Substitutions in a minibinder against an Opisthorchiidae PB1 domain-containing protein

Target, possibly a single domain of the protein: MPVVKIHLKLPEPKKPEVCRWTPNKPLNDLTIKDIHNRCEKMDDGTYDNYSIRWNDGTDMCLITNNDQLREAIRLQRAKIKDTEEEFSFYVEAHPPVKSAGGRPAARPR

Starting binder, 72 residues: SDYYYYFDMKDADGNKYTLWVDKNGKPAVEAKNGEMVDYDKASYDEKTGIFLLFKWDKDDNLHQVEYKYIPQ

Predicted structure:
Amino acid sequence: MPVVKIHLKLPEPKKPEVCRWTPNKPLNDLTIKDIHNRCEKMDDGTYDNYSIRWNDGTDMCLITNNDQLREAIRLQRAKIKDTEEEFSFYVEAHPPVKSAGGRPAARPR
Amino acid sequence: SDYYYYFDMKDADGNKYTLWVDKNGKPAVEAKNGEMVDYDKASYDEKTGIFLLFKWDKDDNLHQVEYKYIPQ
Repeated sequence: MPVVKIHLKLPEPKKPEVCRWTPNKPLNDLTIKDIHNRCEKMDDGTYDNYSIRWNDGTDMCLITNNDQLREAIRLQRAKIKDTEEEFSFYVEAHPPVKSAGGRPAARPR
Repeated sequence: SDYYYYFDMKDADGNKYTLWVDKNGKPAVEAKNGEMVDYDKASYDEKTGIFLLFKWDKDDNLHQVEYKYIPQ
């Protein structure tokens, strides 16, 4: 069974977390939402907003749709030789907007 | 819906927008002409001053838009 390795970067002062996860579906059926849901489990629901990237060997490439996710999986698989299949994603959790010190809306619509 | 608070922000070209957040934390972005675009999530990075706005579509694509905070 292939393993997905999630490298989750949390807002300071929390330390990064790494989790190995065997999805309950084929990797070709894995979605961005599946990765988001897994990250929410990793941080006990503290965050709900994430950016997902993968390393293609030179750049950290953003994944914003399921076609990009499938391509990331395809390219990572092509680099795996005879070893255990392990697919890495680098995820950043984003702090909620209310921490930005915004002002209350002055007039209701 | 009633909005609870707002933030002034700009895009890379300097166009000004308002981020509105309702009582449930749901964000919407208002352009200068009054056009409103609803989003699912918003985040803010205090180090960069950047808002990230996120919207899922029905095909599970995650649309992301960046804006720069304009402090009061």

The site has two main parts. The target's tail, from His94 to Arg109, runs along the binder's first, fifth and sixth strands. Nearby, a patch including target Lys33, His36, Asn49 and Thr64 meets the binder's sixth and seventh strands. All structures and binding outcomes here are computed, and none is measured. Each variant is compared with the reference, meaning the best design so far, which stays in place unless a variant beats it.

S43E/E46Q comes out behind in the prediction, with no reliable binding pose. Binder Ser43, on the fifth strand, lies against target His94, while loop residue Glu46 has no steady partner. A longer, charged side chain may fit poorly at 43, though the substitutions are not tested separately.

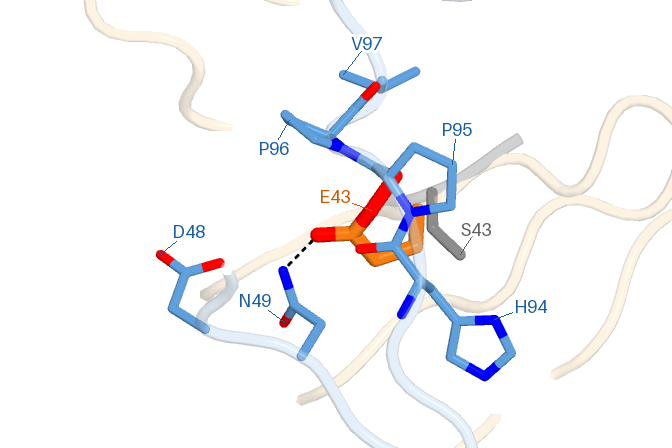
S43E near target His94 and Pro95, with the old side chain gray, the new one orange and target residues blue. Dashes in these pictures mark polar contacts in a single prediction; the text follows the consensus of the predictions, so the two can differ.

F7Y/K47R leaves the modelled interaction about the same. On the binder's first strand, Tyr7 keeps the phenylalanine's contacts with target Val97, Gly101 and Gly102 and adds a hydrogen bond to the Val97 backbone. Binder Arg47 preserves the loop's salt bridge to target Glu12, so both substitutions largely repeat the existing chemistry.

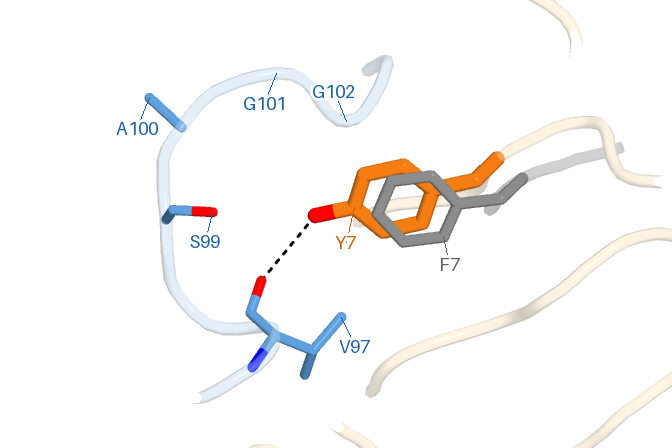
F7Y beside target Val97, Gly101 and Gly102.

D2G/Q64R is predicted to stabilize the complex and becomes the reference. Binder Gln64, on the seventh strand, only grazes the target. Arginine there hydrogen-bonds to target Ser51 and rests on target Leu62, despite the like charge of target Arg53 nearby. Binder position 2 gives up a faint contact with target Pro108. The longer reach at 64 may help, but either substitution could be responsible.

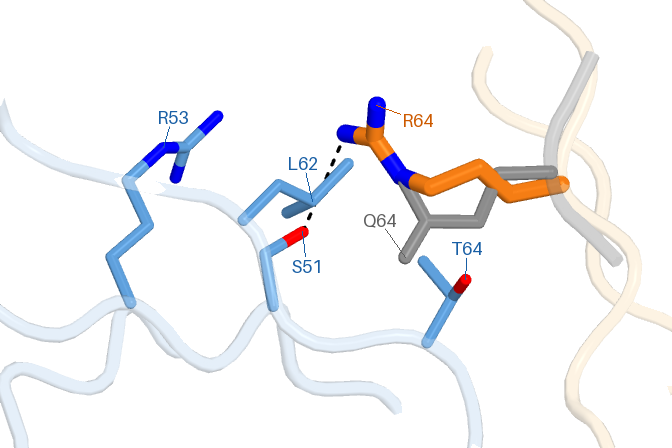
Q64R among target Ser51, Arg53, Leu62 and Thr64.

A42G/F51Y is computed to be unfavorable, and its placement is uncertain. In the reference, both binder positions meet target Val97: Ala42 through a backbone hydrogen bond and Phe51 through its ring. Glycine could loosen the fifth strand, or the new hydroxyl could sit badly beside a nonpolar valine.

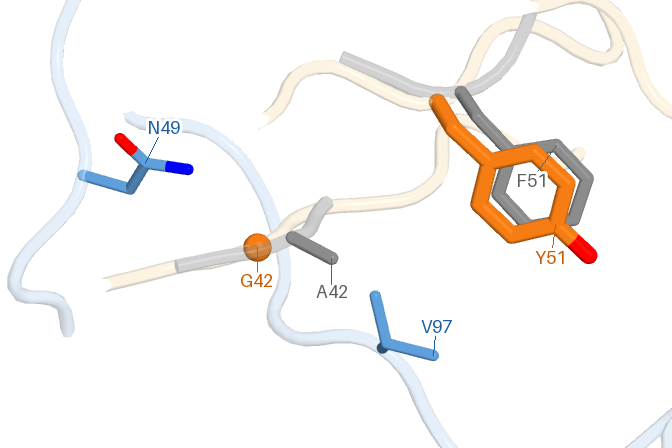
A42G/F51Y near target Asn49 and Val97.

With S1R/L52F, the modelled interaction gets much weaker and no dependable pose emerges. Binder Ser1 has no regular partner, whereas Leu52, on the sixth strand, sits against target His94. The bulkier ring may crowd that spot, although extra positive charge near the target's arginine-rich tail could also matter.

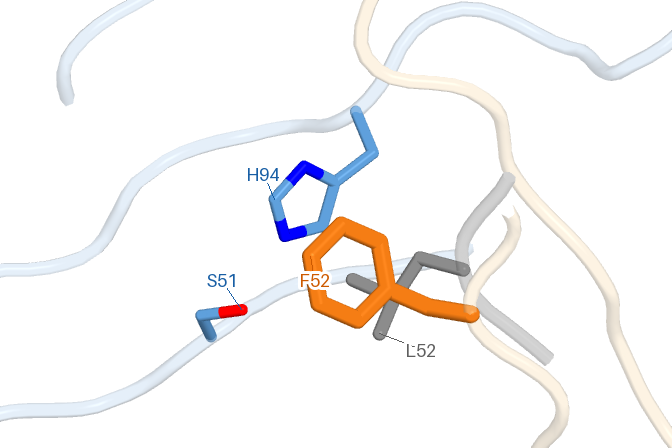
L52F near target Ser51 and His94.

N61D/Q72T is computed to be neutral. On the seventh strand, binder Asp61 trades contact with target Asn65 for hydrogen bonding to the side chain and backbone of target Asn66. At the binder's C-terminus, Thr72 still touches target Arg103 but lacks the glutamine's hydrogen bond. The gain and loss may cancel.

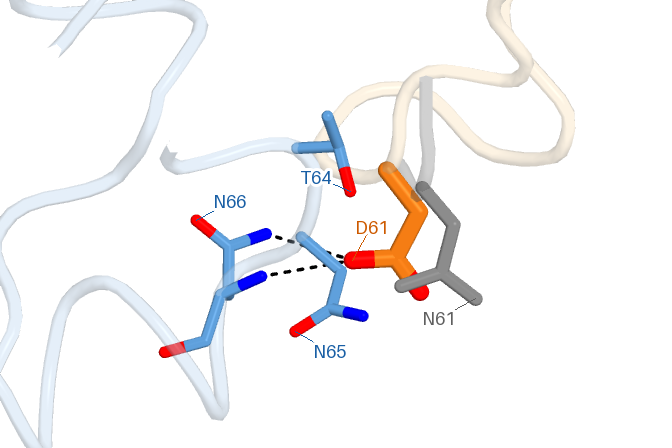
N61D beside target Thr64, Asn65 and Asn66.

D59E/R64M comes out level in the prediction. Binder loop position 59 just brushes target Asn66 with either acid. Binder Met64 lies on target Ser51 and Leu62, dropping both the arginine's hydrogen bond and its repulsion with target Arg53. This suggests that reach matters more than charge at 64.

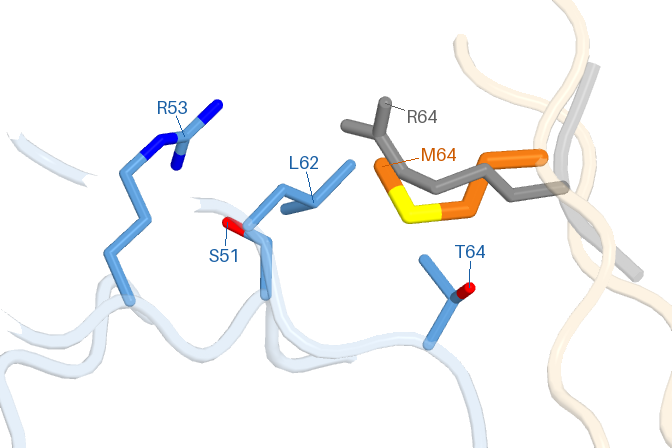
R64M among target Ser51, Arg53 and Leu62.

S1E/F7Q makes little difference to predicted binding. Binder position 1 stays free of steady contacts. Binder Gln7 replaces the ring's packing with a hydrogen bond to the backbone of target Gly102, while neighboring binder Tyr6 loses its backbone pairing with target Arg103. A ring is apparently dispensable at 7 when the replacement finds a polar partner.

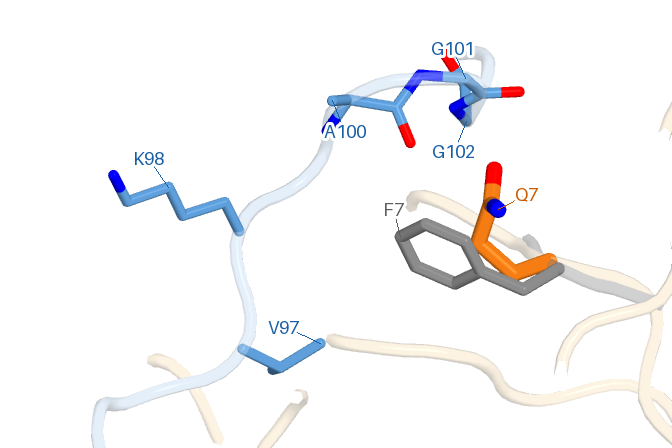
F7Q near target Val97, Gly101 and Gly102.

Y5V/K41G comes out ahead in the prediction and is carried forward with D2G/Q64R. Binder Val5 keeps the tyrosine's current contacts with target Ser99 and Gly102 and adds Arg103; valine's branched side chain also suits a strand. On the fifth strand, binder Gly41 gives up the lysine's salt bridge to target Asp48 and its contact with Asn49. Binder Phe54 now reaches that Asp48, and the binder Leu52 backbone bonds to that Asn49. Less bulk may let the chains settle together, though neither substitution is isolated.

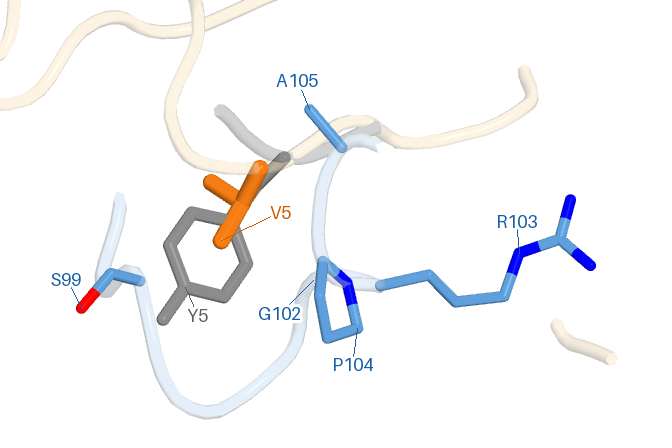
Y5V beside target Ser99, Gly102 and Arg103.

E30I/D60E is predicted to destabilize the complex severely, leaving no convincing pose. Binder Asp60, on the seventh strand, forms a salt bridge with target Lys33, and its backbone bonds to target Asn66. Glutamate keeps the charge but may be too long for that arrangement. Binder Glu30, on the third strand, has no steady target contact, so any effect of isoleucine there may be indirect.

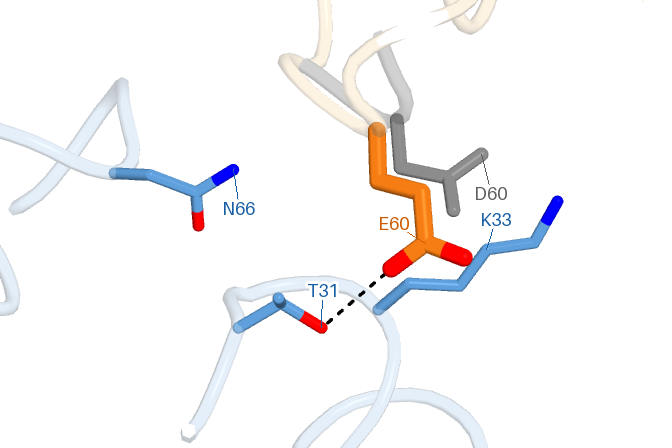
D60E near target Lys33 and Asn66.

Y44L/W56Y/L62Q is computed to be strongly favorable, and all three substitutions join the reference. Binder Leu62 only skims the target, but Gln62 hydrogen-bonds to the backbone of target Tyr50, lies against target Thr64 and pairs with its backbone. On the sixth strand, binder Tyr56 loses the tryptophan's contacts with target Ile32 and Lys33, keeps His36 and hydrogen-bonds to Asn49. Binder Leu44 loses the tyrosine's backbone bond to target Pro95 and most of its contact with Val97. Better polar matching at 56 and 62 plausibly outweighs those losses, but the credit belongs to the set.

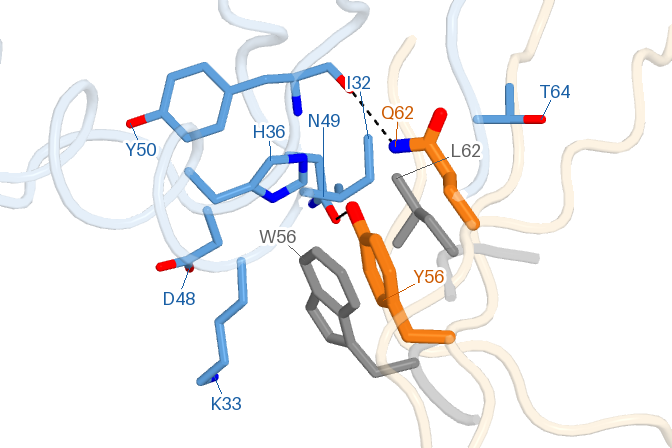
W56Y/L62Q among target His36, Asn49, Tyr50 and Thr64.

With Y3E/Y6M/D59T, the modelled interaction hardly changes. Binder Met6 keeps the backbone pairing and side-chain contact with target Arg103, exchanging Pro104 for Ala105. In the binder's loops, Glu3 loses the tyrosine's contact with target Arg109, and the Thr59 backbone bonds to target Asn66. The tail seems to accept another long side chain at 6.

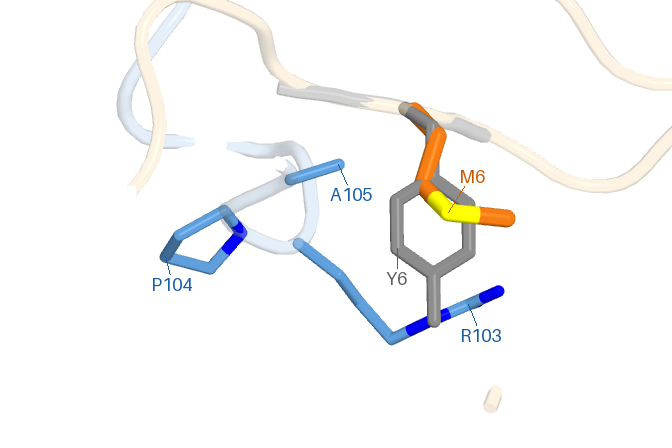
Y6M along target Arg103, Pro104 and Ala105.

Y6S/F7S/A42G falls far behind in the prediction, and the binder cannot be placed reliably. The serines remove rings that cover target Arg103 and Pro104 on one side and Val97, Gly101 and Gly102 on the other. Glycine again replaces the alanine that pairs with Val97. Shrinking all three probably leaves the target's tail too little support.

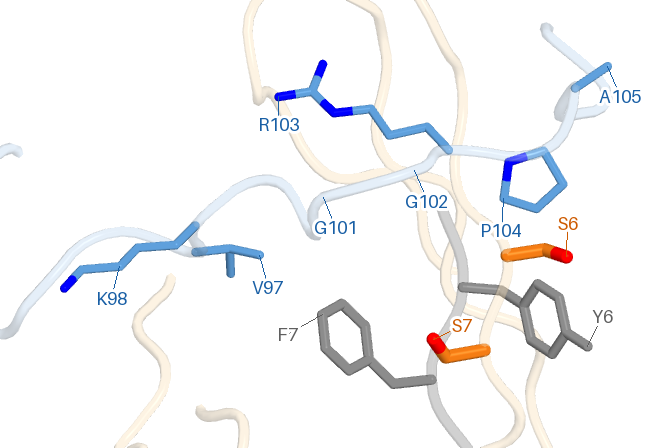
Y6S/F7S along the target tail from Val97 to Ala105.

L52H/Q62K is computed to be highly unfavorable, with no well-defined pose. Histidine puts a polar ring where binder Leu52 meets target His94. Lysine lacks the amide of binder Gln62, which bonds to the target Tyr50 backbone, and brings a charge close to target His36. Either change could be at fault.

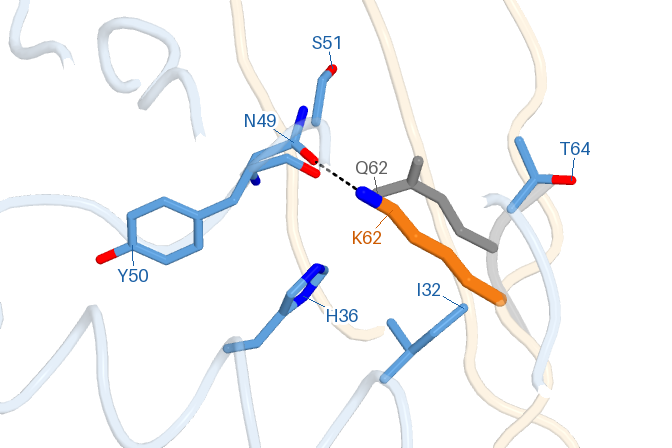
Q62K near target His36, Tyr50 and Thr64.

A42D/F54R is predicted to destabilize the complex greatly, and again the pose is unresolved. Binder Phe54, on the sixth strand, lies against target Asn49 and His94, and arginine replaces that flat nonpolar surface with a flexible, charged chain. Aspartate is a poor strand former and may disturb the pairing of binder position 42 with target Val97.

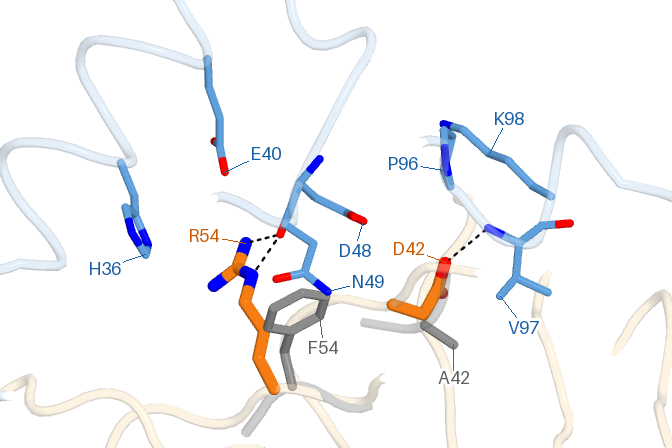
A42D/F54R near target Asp48, Asn49 and Val97.

F7A/F51L/F54D makes the modelled interaction far weaker and shifts the binder's position. Binder Ala7 has no steady contact, and binder Leu51 scarcely reaches target Val97. Binder Asp54 hydrogen-bonds to target Asn49 but loses His94. New backbone bonds from binder Gly41 and Ala42 to target Asn49 and Asp48 apparently cannot make up for three missing rings.

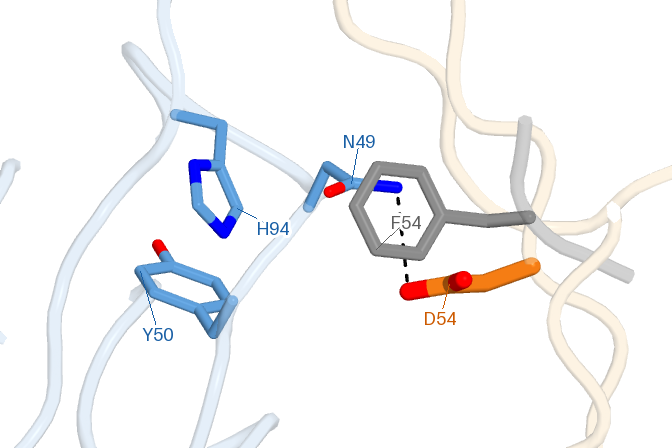
F54D near target Asn49, Tyr50 and His94.

M36Q/Q62H comes out well behind in the prediction and yields no trustworthy pose. Binder Met36, on the fourth strand, has no steady target contact in the reference. That casts suspicion on binder His62, whose rigid ring may be unable to reproduce the glutamine's fit against target Tyr50 and Thr64.

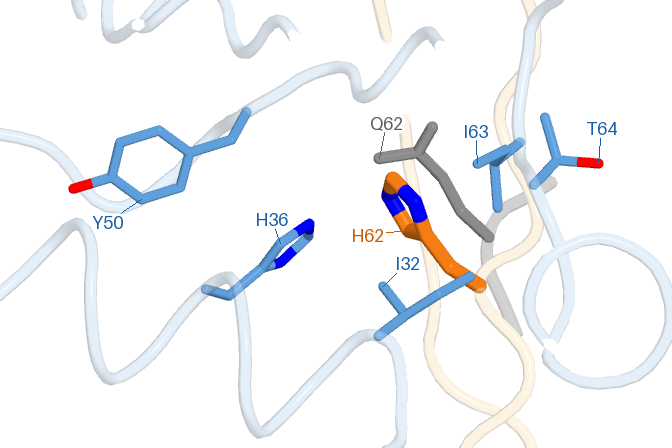
Q62H near target His36, Tyr50 and Thr64.

F54Q/Q62M is computed to be very unfavorable, with no settled placement. It removes the binder's ring from target Asn49 and His94 and its amide from the target Tyr50 backbone. Methionine has roughly glutamine's length but cannot donate a hydrogen bond, so both positions may end up with the opposite of the polarity they favor.

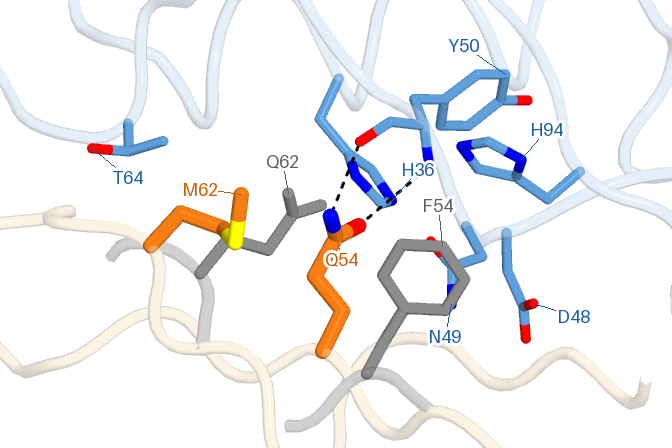
F54Q/Q62M among target Asn49, Tyr50, Thr64 and His94.

With V21I/F54L/R64M, the modelled interaction gets much weaker and the binder moves. On the second strand, binder Ile21 meets target Val97 more fully than valine does. However, binder Leu54 keeps target Asn49 while losing His94, binder Met64 only grazes target Asn49, Tyr50 and Ser51, and binder Tyr6 comes away from target Arg103. Because R64M is tolerated in an earlier background, F54L is the likelier cause, suggesting that hydrophobicity alone is insufficient at 54.

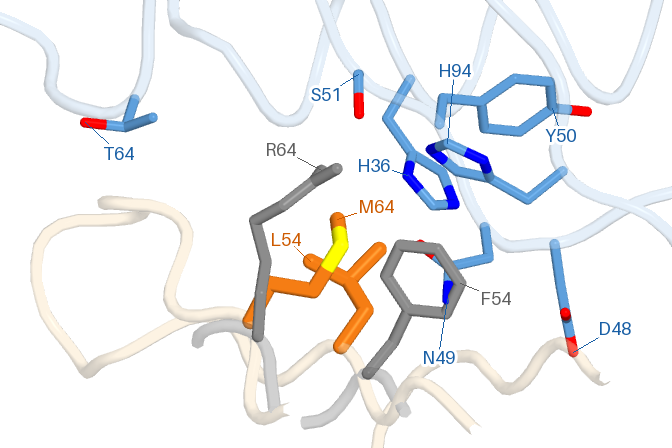
F54L/R64M near target Asn49, Ser51 and His94.

The best design overall carries D2G/Y5V/K41G/Y44L/W56Y/L62Q/Q64R. It comes out far ahead of the starting binder in the prediction, with a confidently modelled interface.

Final binder: SGYYVYFDMKDADGNKYTLWVDKNGKPAVEAKNGEMVDYDGASLDEKTGIFLLFKYDKDDNQHRVEYKYIPQ

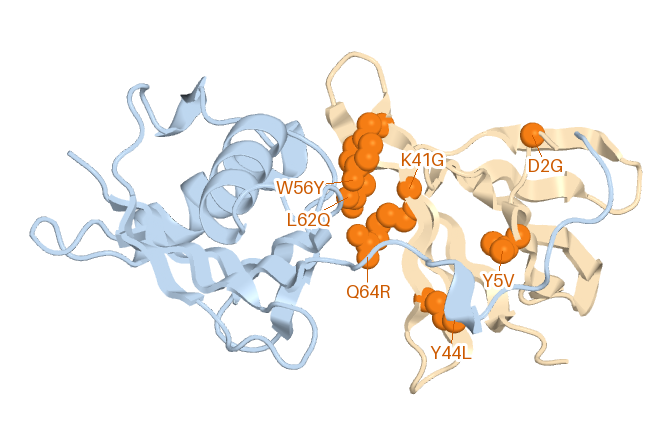
The final complex, with the target pale blue, the binder pale orange and side chains that differ from the start shown as orange spheres.

The predictions favor a binder that holds the target's tail through backbone pairing at binder positions 4, 6 and 42. Around those bonds, they favor valine at 5, a substantial side chain such as tyrosine or methionine at 6, and phenylalanine, tyrosine or glutamine at 7. Binder Ala42 and Phe51 suit target Val97, while binder Ser43, Leu52 and Phe54 suit target His94. Every variant that replaces Phe54 falls far behind, though always with other substitutions present.

On the neighboring patch, the predictions favor polar groups of the right length: binder Tyr56 for target Asn49, binder Gln62 for the target Tyr50 backbone, and binder Asp60 beside target Lys33. Binder position 64 takes a long side chain that reaches target Ser51 and Leu62, and the lysine salt bridge from position 41 appears expendable. The changes to avoid, all inferred from combined substitutions, are glycine or aspartate at 42, glutamate at 43 or 60, rings at 52, and lysine, histidine or methionine at 62, along with stripping several aromatic side chains from the surface that supports the tail.